Scientist: The target is a DUF3515 family protein from Frigoribacterium: MVPAADANSVECAQVTVHLPDSIGETETRRETDAQATGAWGEPTTVLLRCGATEPGPTDLPCYTIQGVDWIVDSPENDPQSAILTTYGRSPAVEVIFSTTKLTGANVMEDLADAVGYLPTNGRACTSTEDLP

The starting binder is a nanobody: QVQLVESGGGLVQPGGSLRLSCAASGFSIRDYEIGWYRQAPGKQRELVARFAHYLGTDYADSVKGRFTISGDNAKNTVYLQMNSLKPEDTAVYYCNAIKNGPPGGPGPYNYWGQGTQVTVSS

Folding the sequences together gives this model.
């Protein structure tokens, strides 16, 4: 796994030390060779890296789970995986997971405590109630 | 053009079942949070069930165990299976599609269907 640009940050260290031992009760954490990363499952079903850059303008959906906002990318030609990126936090966390083993809700809920250590940057998912 | 078209409403006796459909065009339901809302005469519109394809479902307490929401991405359609219907389920049922997004993107989006009448009467 390739580390993200800001993987060396103090904020990403906080994420890494709080990563859960399992996701979805079934996918057990494994060791990784790259700083500020996480891997779960055998074979791997969840990959995480901290220190990523949050996406710029996008038409992708933005979801809030336990106070953490995420952008979800579900490629049409690979329906068995999805990509999550935290939104409104700098640095960002990027997660790739298998949709055949887990739901996005499972992954976001189990990671919320760890990624909640990332400082917020004042941005959040936009809703219809927030429009001018 | 974007449309949500509900169908499947009608008159049914207490204890009966109906299946509502919400067919979407002009966008893919895959990226949207789809909900069924209902409004009885003189009452506010209330959430019945909500579905996001990769996140899961949520139900109003009054319908848990009786109603099931589901989606079919290939048909771009969301369904509400309503079992064990009661007179208090009588309402116009509306389909809603919401996609929230980060600032600077083209969203957020909020679309409503025209509604379909469900009447539960002996």
């Amino acid at each position: 796994m390739v580390p993200a640009a800001d993987a060396n940050s103090v904020e990403c260290a906080q994420v890494t030390v709080h990563l859960p031992d399992s996701i979805g009760e079934t996918e057990t954490r494994r060791e990784t060779d790259a700083q500020a990363t996480g891997a779960w499952g055998e074979p791997t079903t969840v990959l995480l890296r901290c220190g990523a850059t949050e996406p710029g303008p996008t038409d992708l959906p933005c979801y809030t789970i336990q106070g953490v906002d995420w952008i979800v990318d579900s490629p049409e030609n690979d329906p068995q995986s999805a990509i999550l990126t935290t939104y409104g936090r700098s640095p960002a966390v990027e997660v790739i997971f298998s949709t055949t083993k887990l739901t996005g809700a499972n992954v976001m809920e189990d990671l919320a405590d760890a990624v909640g250590y990332l400082p917020t940057n004042g941005r959040a998912c936009t809703s219809t109630e927030d429009l001018p | 053009q974007v449309q949500l078209v509900e169908s499947g409403g009608g008159l049914v006796q207490p204890g009966g079942s109906l299946r509502l459909s919400c067919a979407a065009s002009g966008f893919s339901i895959r990226d949207y949070e789809i909900g069924w809302y209902r409004q009885a005469p003189g009452k506010q519109r209330e959430l019945v069930a909500r579905f996001a394809h990769y996140l899961g479902t949520d139900y109003a307490d009054s319908v848990k165990g009786r109603f099931t929401i589901s989606g079919d991405n290939a048909k771009n359609t969301v369904y509400l299976q309503m079992n064990s219907l009661k007179p208090e389920d009588t309402a116009v049922y509306y389909c809603n599609a919401i996609k929230n997004g980060p600032p600077g993107g083209p969203g957020p989006y909020n679309y409503w269907g025209q509604g379909t009448q469900v009447t539960v009467s002996s």

Numbering is sequential along each chain, without an antibody scheme. How does the binder sit?

Colleague: Its CDR3 loop makes backbone hydrogen bonds with target Cys62 and Thr126, and its Lys99 forms a salt bridge with target Asp59. In CDR2, Leu55 rests against target Tyr63, Gly104 and Met108. However plausible, all these structures and binding effects are computed, not measured.

Scientist: What is your verdict on Leu55→Asn with Pro103→Glu: a help, a hindrance, or neither?

Colleague: A predicted help, so this becomes the parent, the design we build on. Asn55 trades hydrophobic packing for hydrogen bonds to the backbone of target Gly104 and Ala105. In CDR3, Glu103 bonds with target Tyr87 and Ala124, offering a backbone NH that proline lacks. Either edit could be responsible.

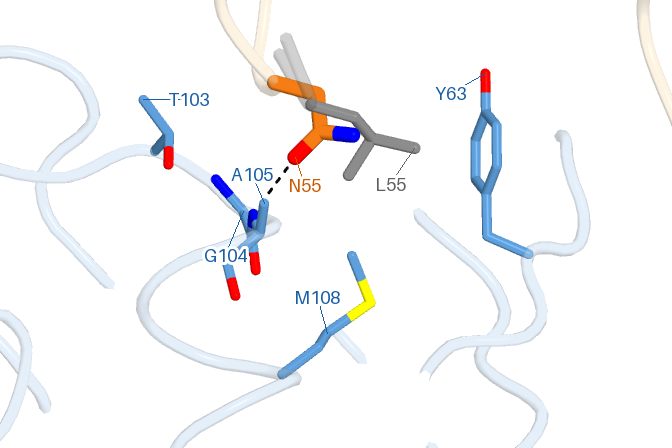
Leu55→Asn, old side chain gray and new orange, with target Tyr63, Gly104, Ala105 and Met108 in blue. Throughout, dashed lines are the polar contacts of just the one model drawn; some don't hold up in repeat predictions, and the text doesn't count them.

Scientist: Tell me if Arg30→Asn with Glu103→Pro compromises binding.

Colleague: Yes, severely, by prediction, so the parent stays. There, Arg30 in CDR1 bonds to the backbone of target Ser74 and Pro75, and Glu103 to target Ala124. The variant cannot be placed reliably, so blaming the loss of those bonds is an inference.

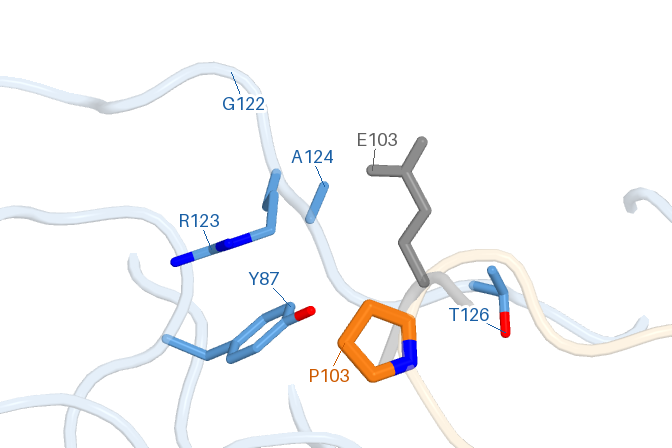
Glu103→Pro laid onto the parent's pose, near target Tyr87 and Ala124.

Scientist: Tell me whether Tyr54→Phe with Pro106→Ile affects binding.

Colleague: It seems to: predicted binding weakens, and neither edit is kept. Phe54 adds packing against target Tyr63 and Gly104, while Ile106 keeps target Asp59 but loses Thr58. CDR3 may miss proline's rigidity.

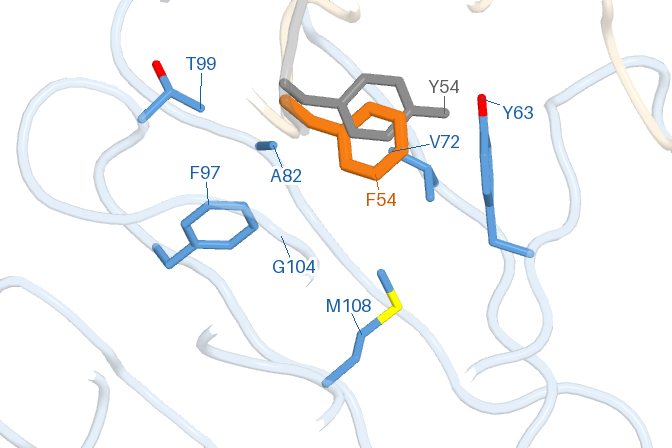
Tyr54→Phe beside target Tyr63, Val72 and Gly104.

Scientist: Is Pro102→Ala with Gly105→Leu a help, a hindrance, or neither?

Colleague: A large predicted hindrance, leaving the parent unchanged. Pro102 nestles among target Thr58, Cys62, Ile71 and Tyr87, and Gly105 grazes target Thr58. The variant has no dependable pose; replacing both a proline and a glycine may reshape CDR3.

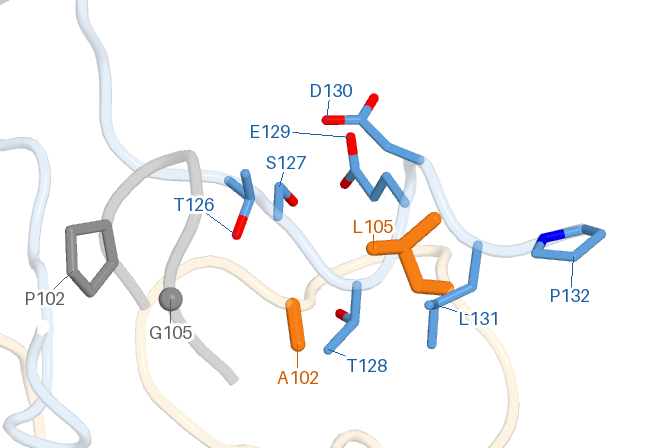
Pro102→Ala and Gly105→Leu laid onto the parent's pose, with target Thr126 through Pro132.

Scientist: Does Asn55→Phe with Gly56→Phe compromise binding?

Colleague: It doesn't; it strengthens predicted binding, giving a new parent. Phe55 replaces asparagine's side-chain bonds with packing against target Val72, Phe97, Gly104 and Met108, plus a backbone bond to target Ala105. Phe56 only brushes the target. Covering that hydrophobic patch plausibly helps, though the edits are not separated.

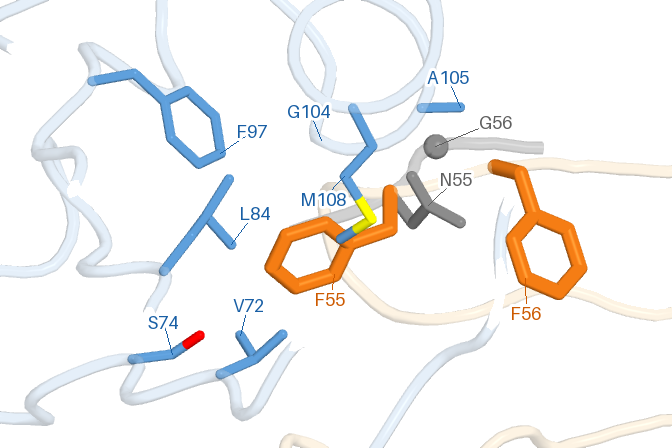
Asn55→Phe and Gly56→Phe with target Val72, Phe97, Ala105 and Met108.

Scientist: Does Ser28→Gln with Gly107→Leu affect binding?

Colleague: It seems to: modelled binding weakens, so both are dropped. Position 28 has no lasting contact either way, and Leu107 loses glycine's light touch on target Thr126. Nearby, binder Tyr109 loses its bond to target Asp59, and Asn110 leaves target Thr128, suggesting a disturbed CDR3.

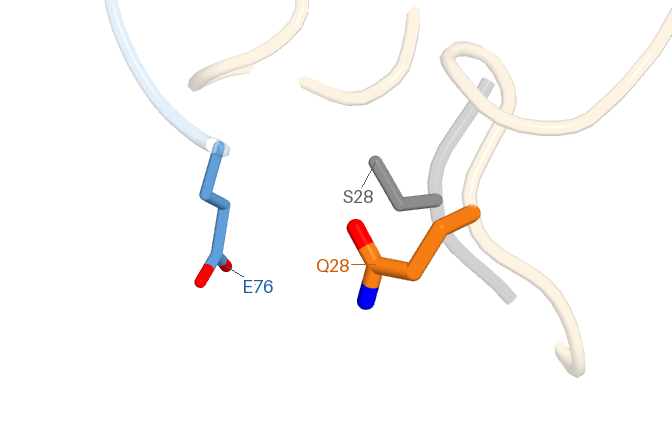
Ser28→Gln with target Glu76.

Scientist: Your verdict on Ala52→Ser with Pro102→Ala?

Colleague: A hindrance in the predictions; the parent stands. In CDR2, polar Ser52 largely gives up alanine's packing on target Tyr63. Ala102 touches target Cys62 and Tyr87 but misses Thr58 and Ile71. Thinner hydrophobic contact at either site could explain it.

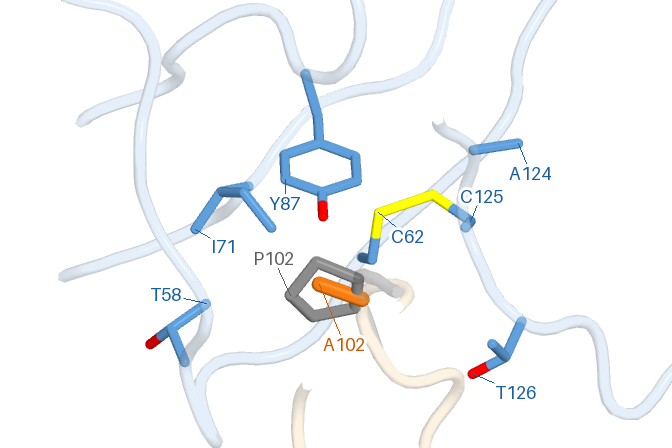
Pro102→Ala among target Thr58, Cys62, Ile71 and Tyr87.

Scientist: Tell me if Glu33→Tyr with Pro106→Ser compromises binding.

Colleague: Yes, predicted binding suffers greatly, and the pair is discarded. Position 33 in CDR1 still meets target Tyr63. Ser106 swaps proline's packing for hydrogen bonds to target Asp59, which loses its salt bridge with binder Lys99 and its bond with binder Tyr109. That looks like a poor exchange.

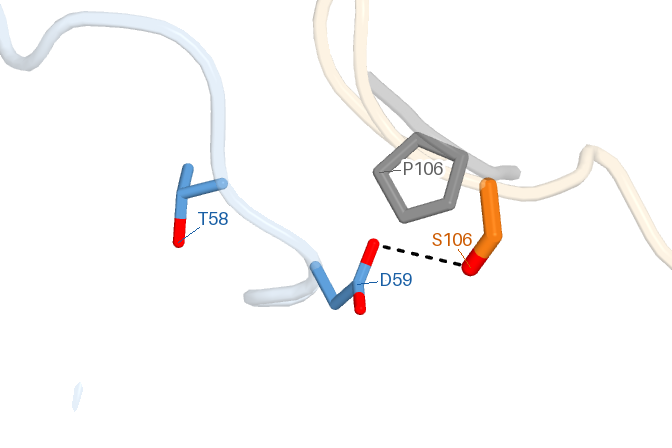
Pro106→Ser beside target Thr58 and Asp59.

Scientist: Tell me whether Tyr54→Phe with Ile98→Thr affects binding.

Colleague: It doesn't appear to in the predictions, so the parent remains. Phe54 retains its contact with target Thr99 and backbone bond to target Gly104, adding target Ser74, so the hydroxyl seems dispensable. Position 98 in CDR3 merely skims target Thr128 either way.

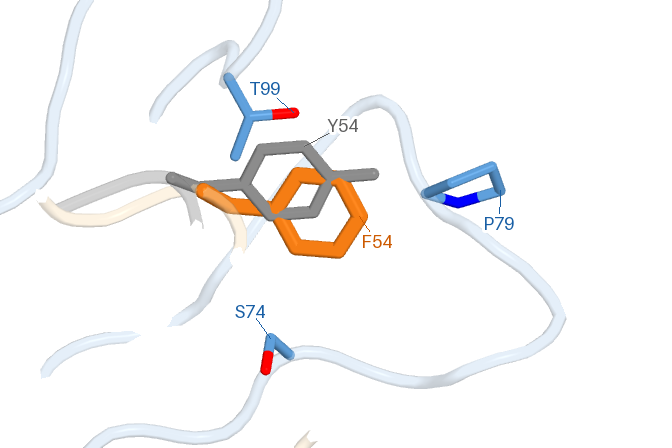
Tyr54→Phe near target Ser74, Pro79 and Thr99.

Scientist: Is Ser28→Asp with Glu103→Pro a help, a hindrance, or neither?

Colleague: A major predicted hindrance, and not carried forward. No trustworthy pose emerges. In the parent, Ser28 has no stable contact, whereas Glu103 engages target Tyr87, Arg123 and Ala124. Suspicion falls on proline again, although it never changes alone and the starting design accommodates it.

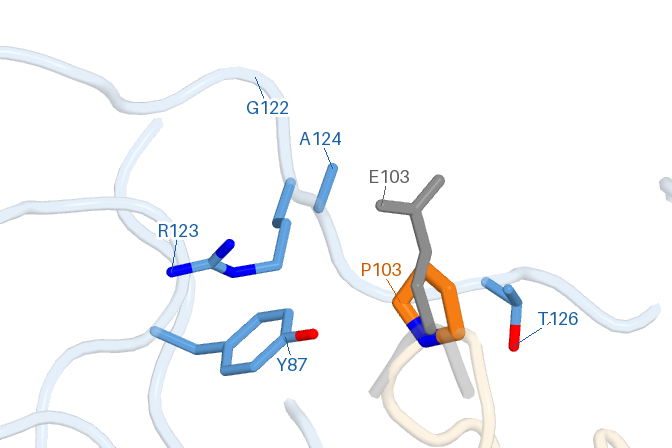
Glu103→Pro with target Tyr87, Arg123 and Ala124.

Scientist: Does Arg30→His with Pro102→Tyr compromise binding?

Colleague: Yes, computed binding is compromised, so we keep the parent. His30 still bonds to target Ser74 but no longer to Pro75. Tyr102 adds target Leu60 and Cys62, yet the pose shifts and binder Asn100 loses its backbone bond with that cysteine. The ring may be too bulky here.

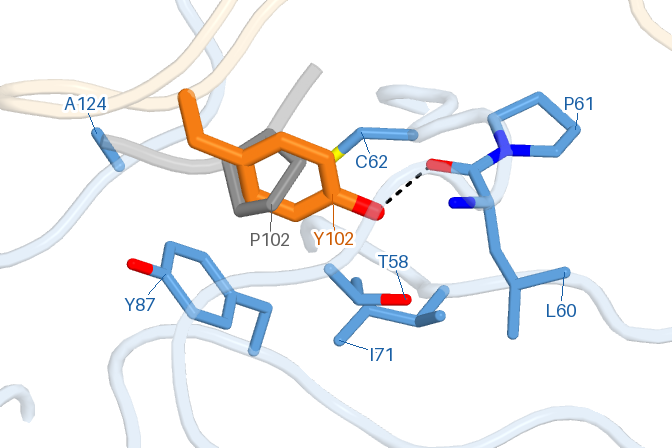
Pro102→Tyr among target Leu60, Cys62, Ile71 and Tyr87.

Scientist: Does Ile98→Tyr with Pro108→Gln affect binding?

Colleague: Apparently not, by prediction, and neither is retained. Tyr98 hardly reaches target Thr128, like isoleucine. Pro108 lies along target Thr126, Ser127, Thr128 and Leu131; glutamine keeps the first and bonds to the backbone of the second, perhaps offsetting lost packing.

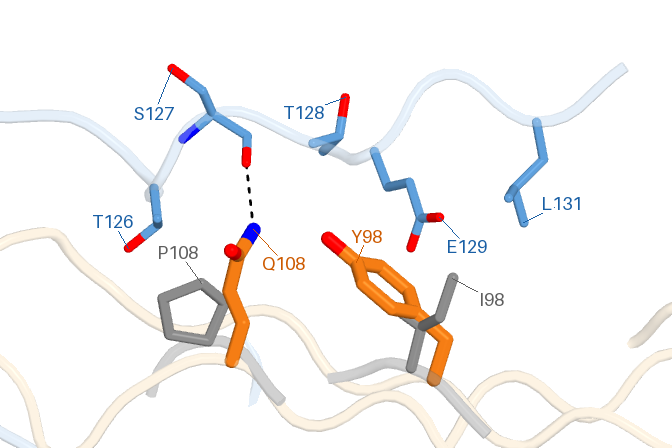
Pro108→Gln and Ile98→Tyr with target Thr126, Ser127, Thr128 and Leu131.

Scientist: What is your verdict on Tyr54→Phe with Phe55→Leu?

Colleague: A help to predicted binding, and this becomes the parent. Phe54 keeps target Thr99 and adds Ser74, Ala82 and Phe97. Leu55 gives up target Phe97, Gly104 and Met108, sitting on Tyr63 and Val72. Both backbone bonds persist. Since earlier steps with Phe54 bring no gain, the smaller neighbour may be letting its ring settle.

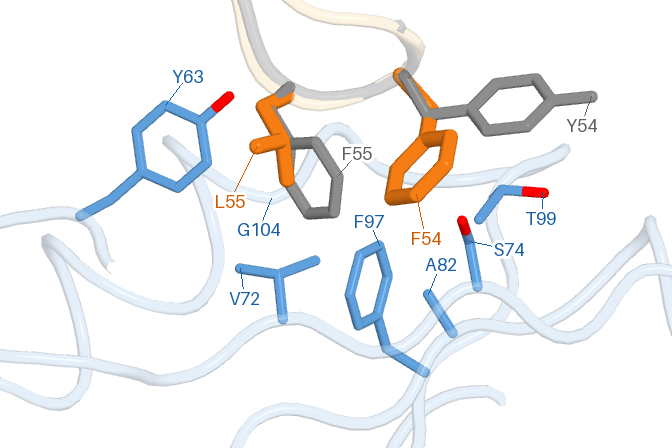
Phe55→Leu and Tyr54→Phe with target Tyr63, Val72, Ala82 and Phe97.

Scientist: Tell me if Ile98→Lys with Asn100→Gln compromises binding.

Colleague: No, modelled binding is intact, though the parent stays. Lys98 just reaches target Thr128. Gln100 preserves the backbone bond with target Cys62 while exchanging packing on target Ser127 for Cys62 and Cys125. A main-chain bond can plausibly survive such a conservative edit.

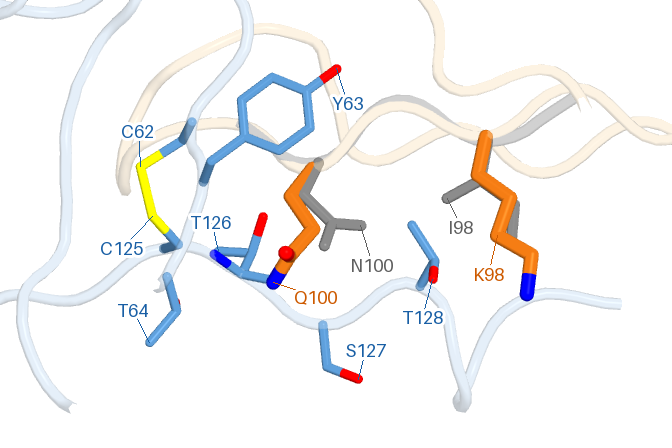
Asn100→Gln and Ile98→Lys near target Cys62, Cys125, Thr126 and Thr128.

Scientist: Tell me whether Arg30→Lys with Leu55→Phe affects binding.

Colleague: It seems to: binding is expected to weaken, so both are set aside. Lys30 stays against target Glu76 but loses arginine's bonds to target Ser74. Phe55 regains target Phe97, Gly104 and Met108 while leaving Tyr63. Lost bonds or crowding beside binder Phe54 could be responsible.

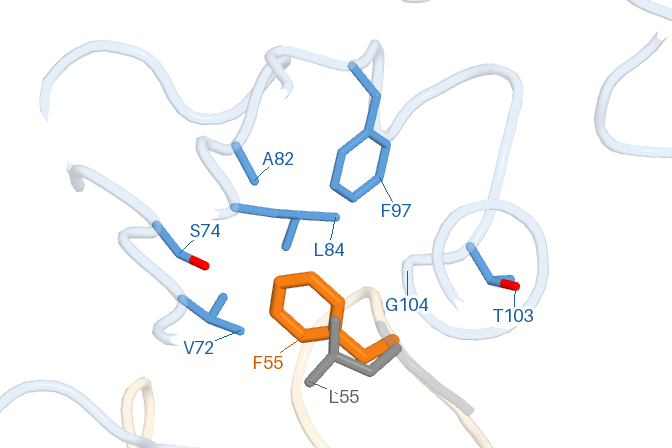
Leu55→Phe with target Val72, Phe97 and Gly104.

Scientist: Gly105→Phe with Asn110→Gln: a help, a hindrance, or neither?

Colleague: Neither, really, in the predictions; the parent holds. Phe105 leans on target Asp59, where glycine had little contact, but binder Lys99 loses its salt bridge there. Gln110 loosens contact with target Thr128. Gains and losses may cancel.

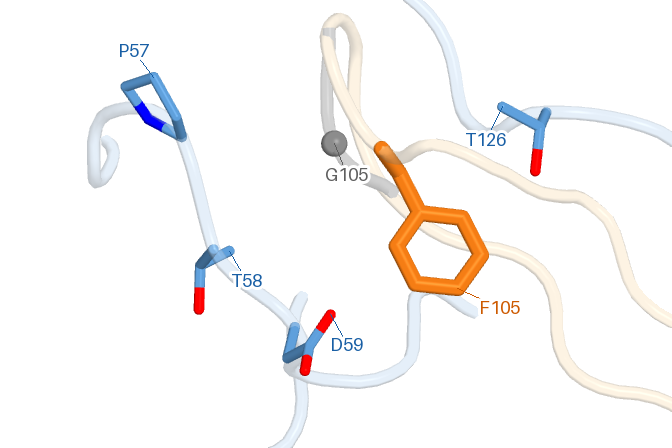
Gly105→Phe beside target Pro57, Thr58 and Asp59.

Scientist: Does Asp31→Val with Asn110→Arg compromise binding?

Colleague: No, predicted binding is about the same, and the parent is retained. Val31 in CDR1 touches target Pro61 as aspartate does. Arg110 adds bonds to the backbone of target Thr128 and Pro132, and packing on Leu131. The contacts don't explain why this brings no gain.

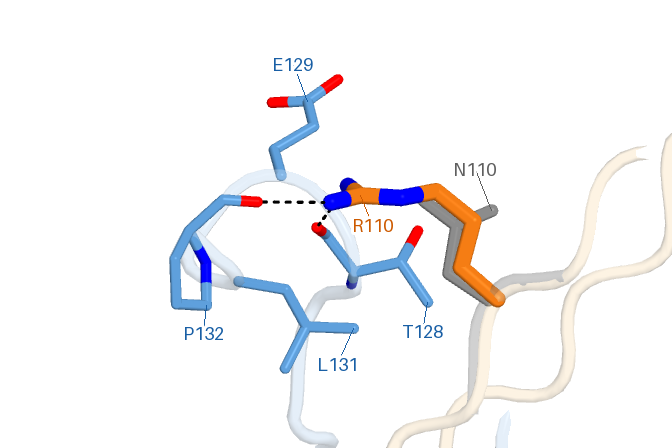
Asn110→Arg with target Thr128, Leu131 and Pro132.

Scientist: Does Phe56→Tyr with Pro102→Ser affect binding?

Colleague: It doesn't appear to, as modelled, so neither is adopted. Tyr56 eases off target Tyr63, and Ser102 keeps target Tyr87 while losing Thr58 and Ile71. Proline's packing therefore seems dispensable, which cautions against blaming Ala102 alone in earlier steps.

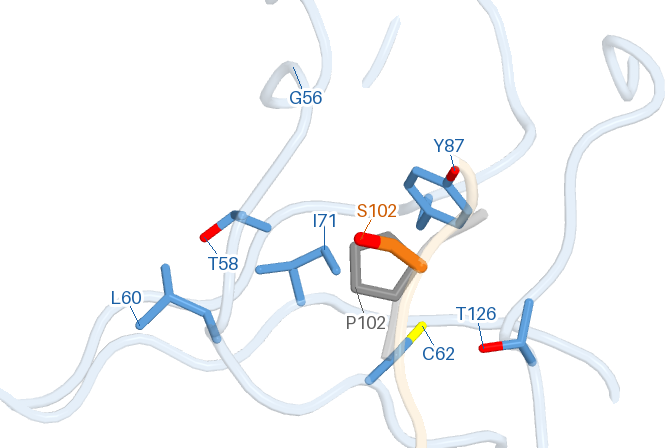
Pro102→Ser among target Thr58, Ile71 and Tyr87.

Scientist: Which design comes out best overall?

Colleague: The one carrying Tyr54→Phe, Gly56→Phe and Pro103→Glu, with position 55 back at leucine: QVQLVESGGGLVQPGGSLRLSCAASGFSIRDYEIGWYRQAPGKQRELVARFAHFLFTDYADSVKGRFTISGDNAKNTVYLQMNSLKPEDTAVYYCNAIKNGPEGGPGPYNYWGQGTQVTVSS

It is predicted to bind far better than the start, with moderate confidence in its interface.

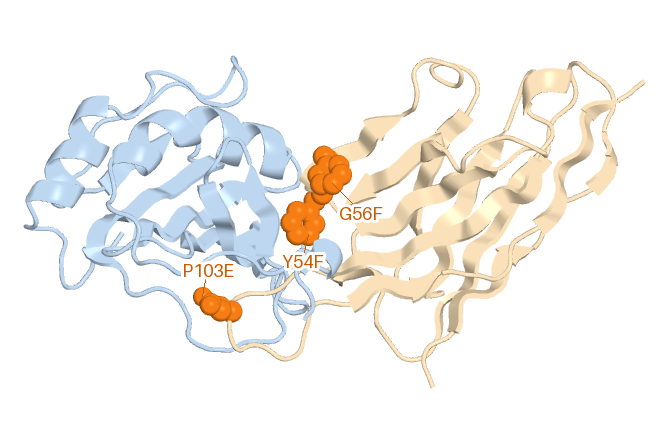
The final complex, target pale blue and binder pale orange, with side chains that differ from the start as orange spheres.

Scientist: What does this target want from a binder?

Colleague: The predictions favor a hydrophobic CDR2 with matched sizes: Phe54, Leu55 and Phe56 covering target Tyr63, Val72, Ala82 and Phe97, with backbone bonds to target Gly104 and Ala105. They also favor Arg30 bonding to target Ser74, and a CDR3 with Glu103 by target Tyr87 and Arg123, Lys99 and Tyr109 at target Asp59, and backbone bonds from positions 100 and 101 to target Cys62 and Thr126.

Binder positions 31, 98, 108 and 110 appear tolerant. Because edits come in pairs, the warnings are inferences: avoid restoring proline at 103, putting tyrosine at 102, pairing phenylalanines at 54 and 55, or replacing Arg30, Pro106 or Gly107. Extra contacts alone do not reliably improve predicted binding.